Client: The target is a cyclic nucleotide-binding domain-containing protein, possibly only one domain of it: MAGKFVISKGNDGKSYFVLKAGNGEVILQSQGYSSQSACENGIESVRKNSQDDGRFEKKTAKDGRFYFGLNASNGQQIGKSQMYKSESGRNNGISSVARNAPDAKVVEE
The starting binder is a 76-residue, three-helix minibinder: SREEAEEEYLKVLDDAPPELRGYIQDLQFGFRIGKNLERLYRKLAKAAGKVPPKFLPRVKRLYRLMVEAIEEEENQ

A model of the two together, with the target as the first chain:
Amino acid sequence: MAGKFVISKGNDGKSYFVLKAGNGEVILQSQGYSSQSACENGIESVRKNSQDDGRFEKKTAKDGRFYFGLNASNGQQIGKSQMYKSESGRNNGISSVARNAPDAKVVEE
Amino acid sequence: SREEAEEEYLKVLDDAPPELRGYIQDLQFGFRIGKNLERLYRKLAKAAGKVPPKFLPRVKRLYRLMVEAIEEEENQ
């Protein structure tokens, strides 16, 4: 089942999105965009780039937790995952983003 | 501080029953963007009340740290 993108305006006036899986978990977060239009373009970039395994960048945090970024073709990061305790959890998160992003509907909150 | 709140968030998320994970992540996102924090906390607290009561105190501690971090920023 496809998840959803949720757009929210932050206290700083910037627009943010998250991608949620069907179970409500947040599997990808954006940085702040200067406009909702830019944020929506970021969502379209996630849909496209999530279909290329090479766009996912596996990372380890200072505390040893695992996470990943998703990059556009120009190398710019367009999304960042939650923290995972294991590499397998992180890798399942990558698969979840790839499954959910292409068809996820956009909701504004 | 935001660092203290983030450390507690990760511990709480790691230990949470599966049905609470989305609520905890929603709370953290609201904390990050400065929106809806109290409403998201109330949703999480209500959901936590439907599982063993021992988890609700950890949710309350997390929320308190988040509120304290925001208040510190508002006081510069």
Where on the target does it sit, and how firm is the evidence?

Consultant: Nobody has measured binding here; the structures and the effects we discuss are both output from a structure prediction model. In the modelled complex, binder helices 1 and 2 lie across target strands that include Y16, V18, K20 and R65, and across nearby loops. From helix 1, L10 rests against target R65 and M83, and D14 forms a salt bridge with target R65. From helix 2, R21 pairs with target E25, Q25 bonds to target V26 and Q82, D26 pairs with target K20, F29 covers target Y16 and V18, R32 reaches target Y16, Q29 and S30, and I33 sits on target G10 and Y16. K35, in the loop after helix 2, lies along target K9 and G10.

Client: Start at the end of helix 2. I33 packs against target G10 and Y16 and shares a backbone-to-backbone H-bond with target N11, while its neighbour G34 only grazes N11. I'd welcome your opinion on whether I33D/G34V pushes the affinity of the binder up or down.

Consultant: Down, and by a lot, according to the prediction, so the template stays as it is. The model can't place either new side chain with confidence. A charged aspartate is probably a poor stand-in for an oily side chain against target Y16, but V34 arrives with it, so the blame can't be divided.

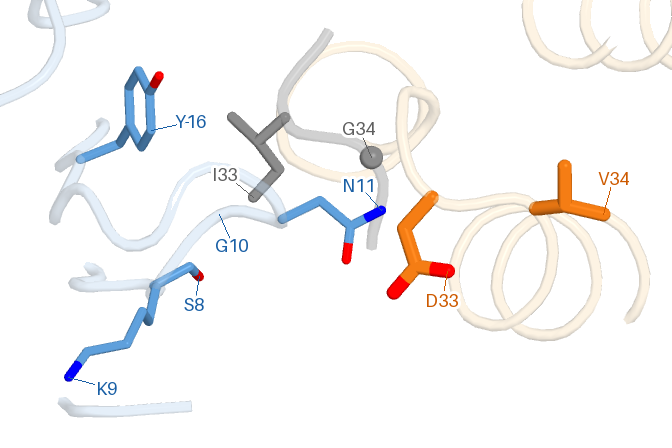
Close-up of I33D/G34V laid onto the template's pose, with the old side chains gray, the new ones orange, and target residues S8, K9, G10, N11 and Y16 blue. These views use one predicted model apiece and draw its polar contacts as dashes; a bond that most other predictions lack is treated as absent in the text.

Client: Now helix 1. E3 has no steady contact with the target, and K11 only brushes target R65. In terms of binding, is the E3K/K11R mutant an improvement or a regression over the template?

Consultant: An improvement, by prediction, and it becomes the new template. The contacts don't explain why: neither K3 nor R11 settles on the target. The changes appear elsewhere, with F29 now touching target Q29 and K35 moving from target K9 and G10 to S8, while R32 loses its packing on target Y16.

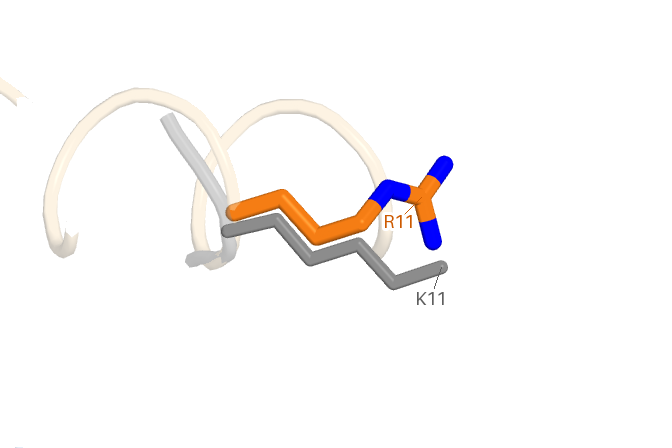
Close-up of K11R, where no target residue is close enough to be drawn.

Client: On helix 3, L40 makes no steady contact with the target. Should L40K go into the affinity-maturation round?

Consultant: Yes; it is predicted to boost binding, and the template now carries it. K40 forms a salt bridge with target E109, and opposite charges meeting there are the likely reason. F29 also reaches target S8, and R32 is back on target Y16. One drawback is that binder D26 now sits near E109, negative beside negative.

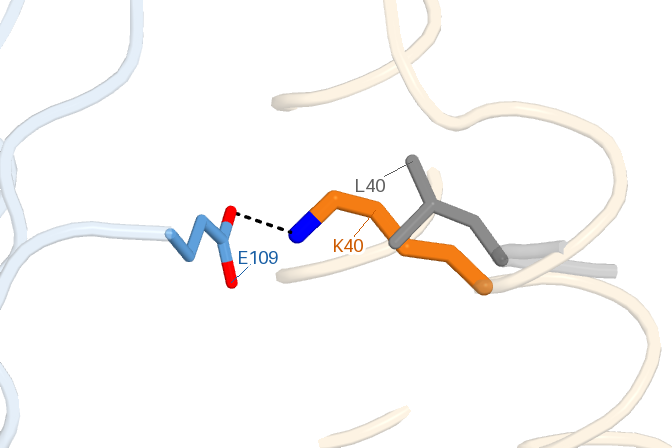
Close-up of L40K with target residue E109.

Client: F29, in helix 2, packs against target S8, Y16 and V18. Suppose F29L were introduced into the binder. What would happen to its binding?

Consultant: It would probably weaken severely, so the template is unchanged. L29 keeps only target V18, and the salt bridge between binder R39 and target E109 disappears as well. The likely reason is that leucine is smaller and lacks the aromatic ring, so it covers less of this patch.

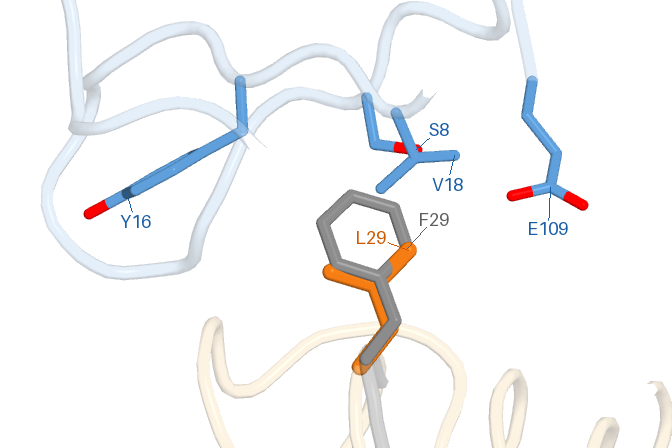
Close-up of F29L with target residues S8, Y16, V18 and E109.

Client: Two helix 1 positions next. L10 packs on target R65 and M83; D14 holds its salt bridge with target R65 and packs on K85. How would you describe the impact of L10Q/D14L on binding?

Consultant: Strongly negative, most likely, and the template stands. Q10 still touches target R65 and M83, and L14 still touches K85, but the salt bridge to R65 is gone. R21 also loses its packing on target E25. Leucine has no charge to offer R65, which may be the main cost, though the pair can't be separated here.

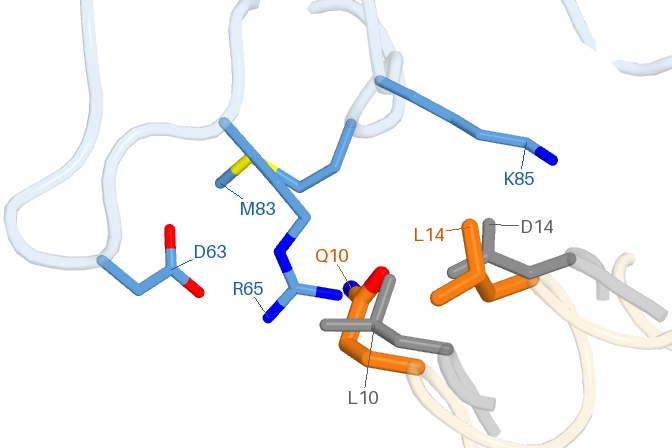
Close-up of L10Q/D14L with target residues D63, R65, M83 and K85.

Client: In the loop after helix 2, K35 packs on target G10. I'd welcome your opinion on whether K35R pushes the affinity up or down.

Consultant: Neither direction, it seems from the prediction, so the template keeps K35. R35 packs on target G10 and N11 and its side chain H-bonds to the backbone of target K9. Arginine is also long and positively charged, which probably explains why so little changes.

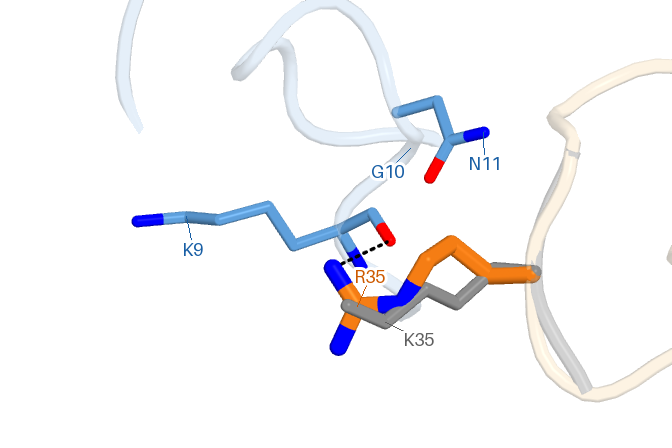
Close-up of K35R with target residues K9, G10 and N11.

Client: Back to helix 3, where K40 holds its salt bridge with target E109 and K46 has no steady contact. In terms of binding, is K40L/K46R an improvement or a regression over the template?

Consultant: A regression, by prediction, and it is not carried forward. L40 finds no steady partner, and neither does R46. Q25 loses its packing on target E25, and F29 loses target S8. An uncharged leucine can't pair with E109, which is the likely reason and agrees with the gain from L40K alone.

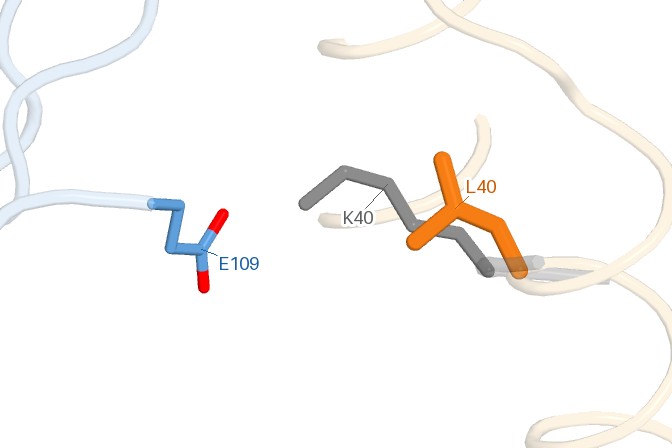
Close-up of K40L with target residue E109.

Client: I33 still packs on target G10 and Y16 and shares its backbone H-bond with N11, and R39 in helix 3 pairs with target E109. Should I33R/R39Y go into the affinity-maturation round?

Consultant: No; it is predicted to undermine binding badly, and the template is kept. Neither new side chain gets a trustworthy position in the model. As with aspartate, a charged group at 33 seems a poor match for the surface around target Y16, though R39Y could contribute.

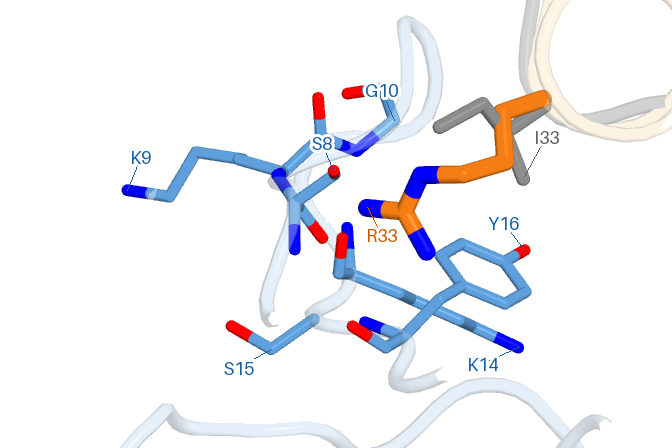
Close-up of I33R laid onto the template's pose, with target residues S8, K9, G10, K14, S15 and Y16.

Client: Midway along helix 2, Q25 packs on target E25 and V26, and its side chain H-bonds to the V26 backbone and to target Q82. R32 packs on target Y16 and H-bonds to the S30 backbone. Suppose Q25S/R32K were introduced. What would happen to binding?

Consultant: It would probably weaken, so the template stays. S25 keeps target V26 but loses E25 and Q82. K32 keeps both of its contacts and adds an H-bond to target Q29. Serine's shorter reach is the likelier culprit, but the two substitutions were not tested apart.

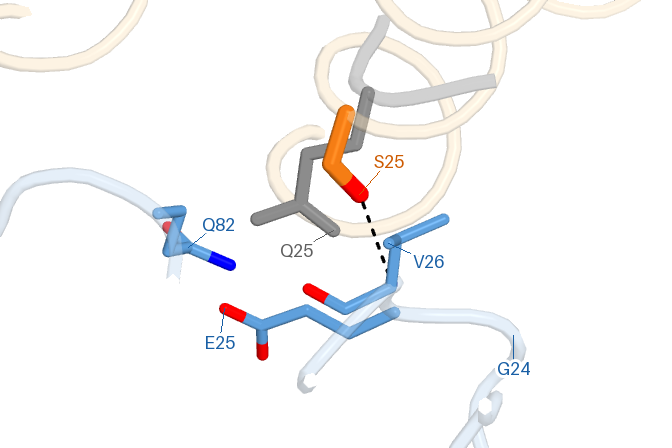
Close-up of Q25S with target residues G24, E25, V26 and Q82.

Client: N36, in the loop leading to helix 3, comes only marginally close to target E109, and P52, in a later loop, has no steady contact. How would you describe the impact of N36H/P52S on binding?

Consultant: Positive, most likely, and this mutant becomes the template. H36 now packs on target E109, while S52 still contacts nothing steadily. Histidine's larger side chain may simply cover more of E109, but P52S could share the credit.

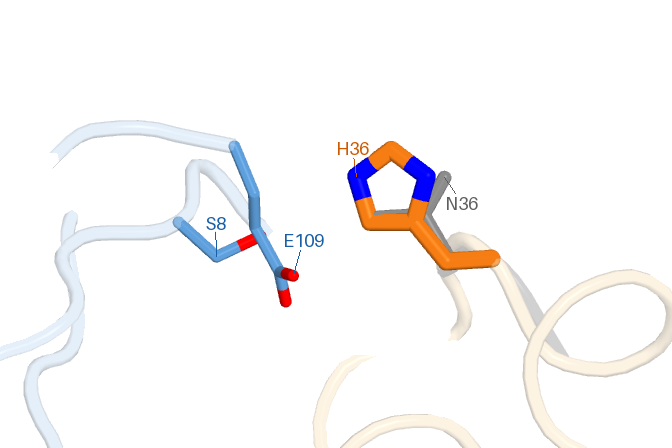
Close-up of N36H with target residues S8 and E109.

Client: Near the start of helix 2, R21 packs on target E25 and forms a salt bridge with it. I'd welcome your opinion on whether R21N pushes the affinity up or down.

Consultant: Down, and steeply, in the prediction; the template keeps R21. N21 still packs on target E25 and H-bonds to it, and R32 gains an H-bond to target Q29. What goes missing is the salt bridge, so the loss of positive charge is the likely reason.

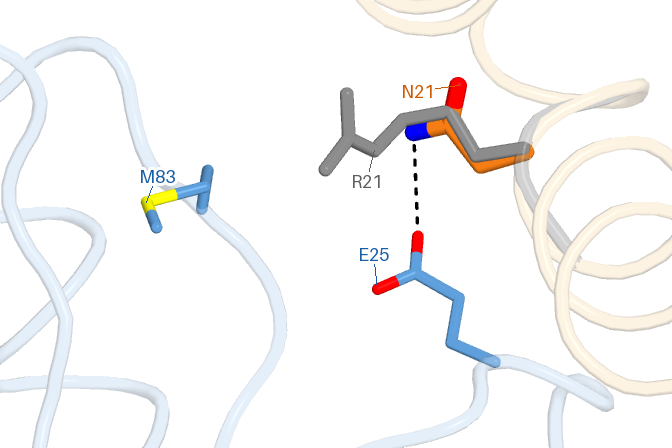
Close-up of R21N with target residues E25 and M83.

Client: D14 has its salt bridge with target R65 plus a backbone H-bond to K85, and K35 packs on target G10 and N11. In terms of binding, is D14T/K35M an improvement or a regression?

Consultant: A regression, and a large one by prediction, so the template is retained. T14 manages an H-bond to target R65 but no salt bridge, and the backbone bond to K85 is lost. M35 rests on the same two residues as K35. Each substitution removes a charge, which may be the problem, but the result doesn't say which matters more.

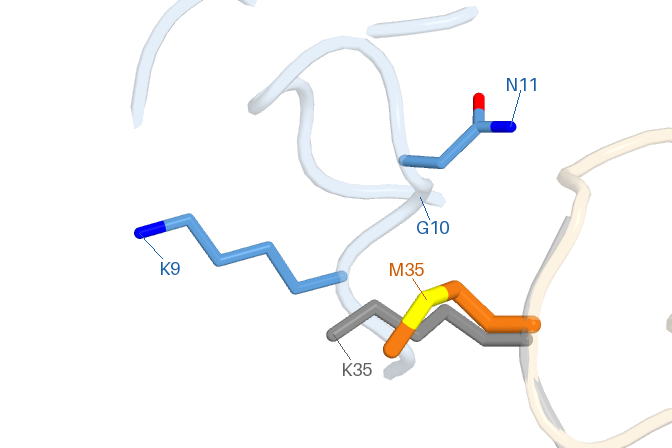
Close-up of K35M with target residues K9, G10 and N11.

Client: Take L10 by itself, packed on target R65 and M83. Should L10Y go into the affinity-maturation round?

Consultant: Optional; predicted binding seems unaffected, and the template keeps L10. Y10 packs on the same two target residues. Both side chains offer a sizeable nonpolar surface, which probably makes them interchangeable here.

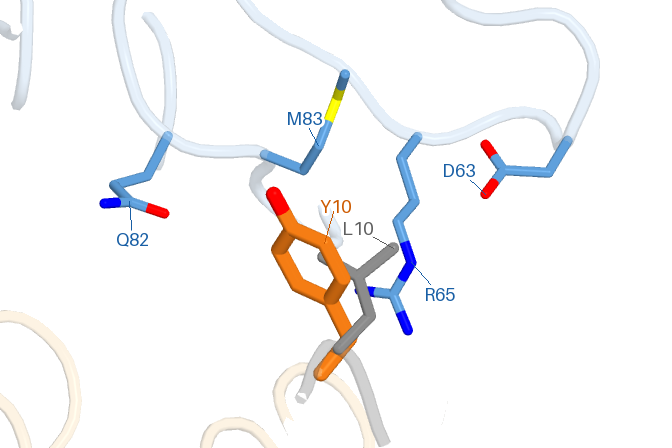
Close-up of L10Y with target residues D63, R65, Q82 and M83.

Client: And K35 by itself, lying on target G10 and N11: suppose K35D were introduced. What would happen to binding?

Consultant: It would likely weaken drastically, and the template is unchanged. The model finds no reliable placement for D35. Aspartate is shorter and reverses the charge, which probably makes it unsuitable where lysine and arginine perform alike.

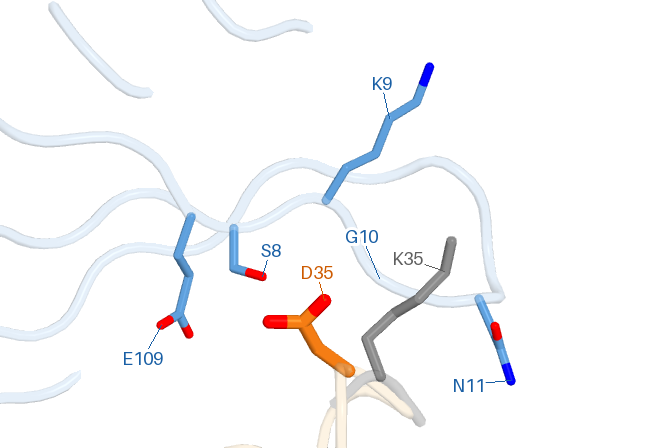
Close-up of K35D laid onto the template's pose, with target residues S8, K9, G10, N11 and E109.

Client: R39, in helix 3, forms a salt bridge with target E109. How would you describe the impact of R39I on binding?

Consultant: Negligible, most likely, so the template stays put. I39 has no steady contact, and the salt bridge is lost. K40 also pairs with E109 in the template, which may be why R39 can be spared.

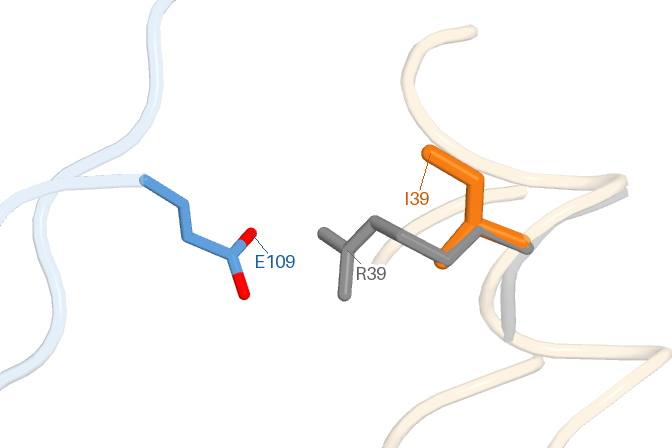
Close-up of R39I with target residue E109.

Client: One more question about I33, with its packing on target G10 and Y16 and its backbone H-bond to N11. I'd welcome your opinion on whether I33E pushes the affinity up or down.

Consultant: Down, again by a wide margin in the prediction, and the template is kept. E33 has no dependable position in the model. With nothing else changed, this points to the charged side chain itself being unsuited to the spot.

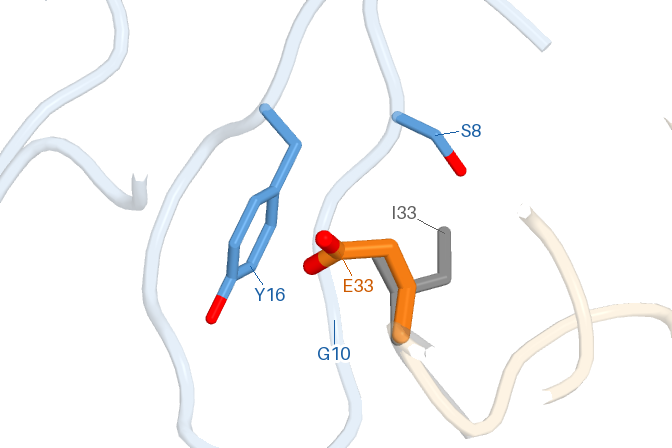
Close-up of I33E laid onto the template's pose, with target residues S8, G10 and Y16.

Client: So which design comes out on top?

Consultant: The N36H/P52S mutant, which also carries E3K, K11R and L40K. It is predicted to bind far better than the starting design, through an interface the model places with confidence.
Best design: SRKEAEEEYLRVLDDAPPELRGYIQDLQFGFRIGKHLERKYRKLAKAAGKVSPKFLPRVKRLYRLMVEAIEEEENQ

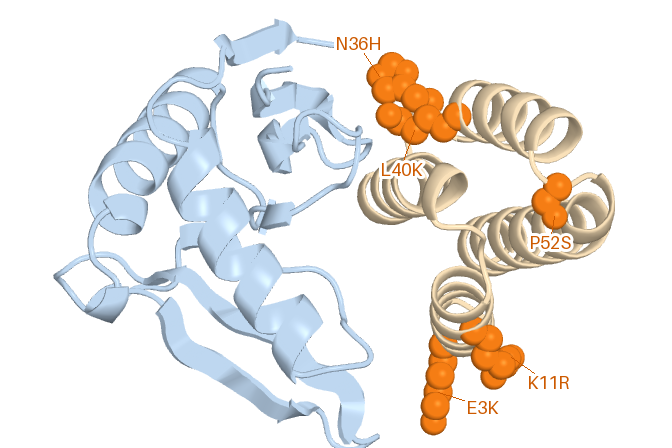
The whole final complex, target pale blue and binder pale orange, with the side chains that differ from the start as orange spheres.

Client: What does this target want from a binder?

Consultant: The predictions favor an oily, aromatic centre ringed by matched charges. At the centre, keep F29 over target S8, Y16 and V18, and keep position 33 nonpolar: all three charged replacements fare very badly, one of them tested alone. Position 10 accepts leucine or tyrosine against target R65 and M83.

Around that, position 21 needs a positive charge for target E25; an H-bond alone doesn't make up for it. Position 14 probably needs a negative charge for target R65, though it was only changed alongside other residues. Position 35 suits lysine or arginine, and aspartate should be avoided. Position 40 benefits from a positive charge facing target E109, whereas R39 looks dispensable while K40 is there.

Some advice is softer. Glutamine at 25 seems better than serine, and histidine at 36 looks useful, but both were tested with a second substitution. The gain from E3K/K11R has no visible explanation, so it offers no rule to copy. Above all, avoid putting charge against target Y16, trimming F29, or removing a charge that already has its partner.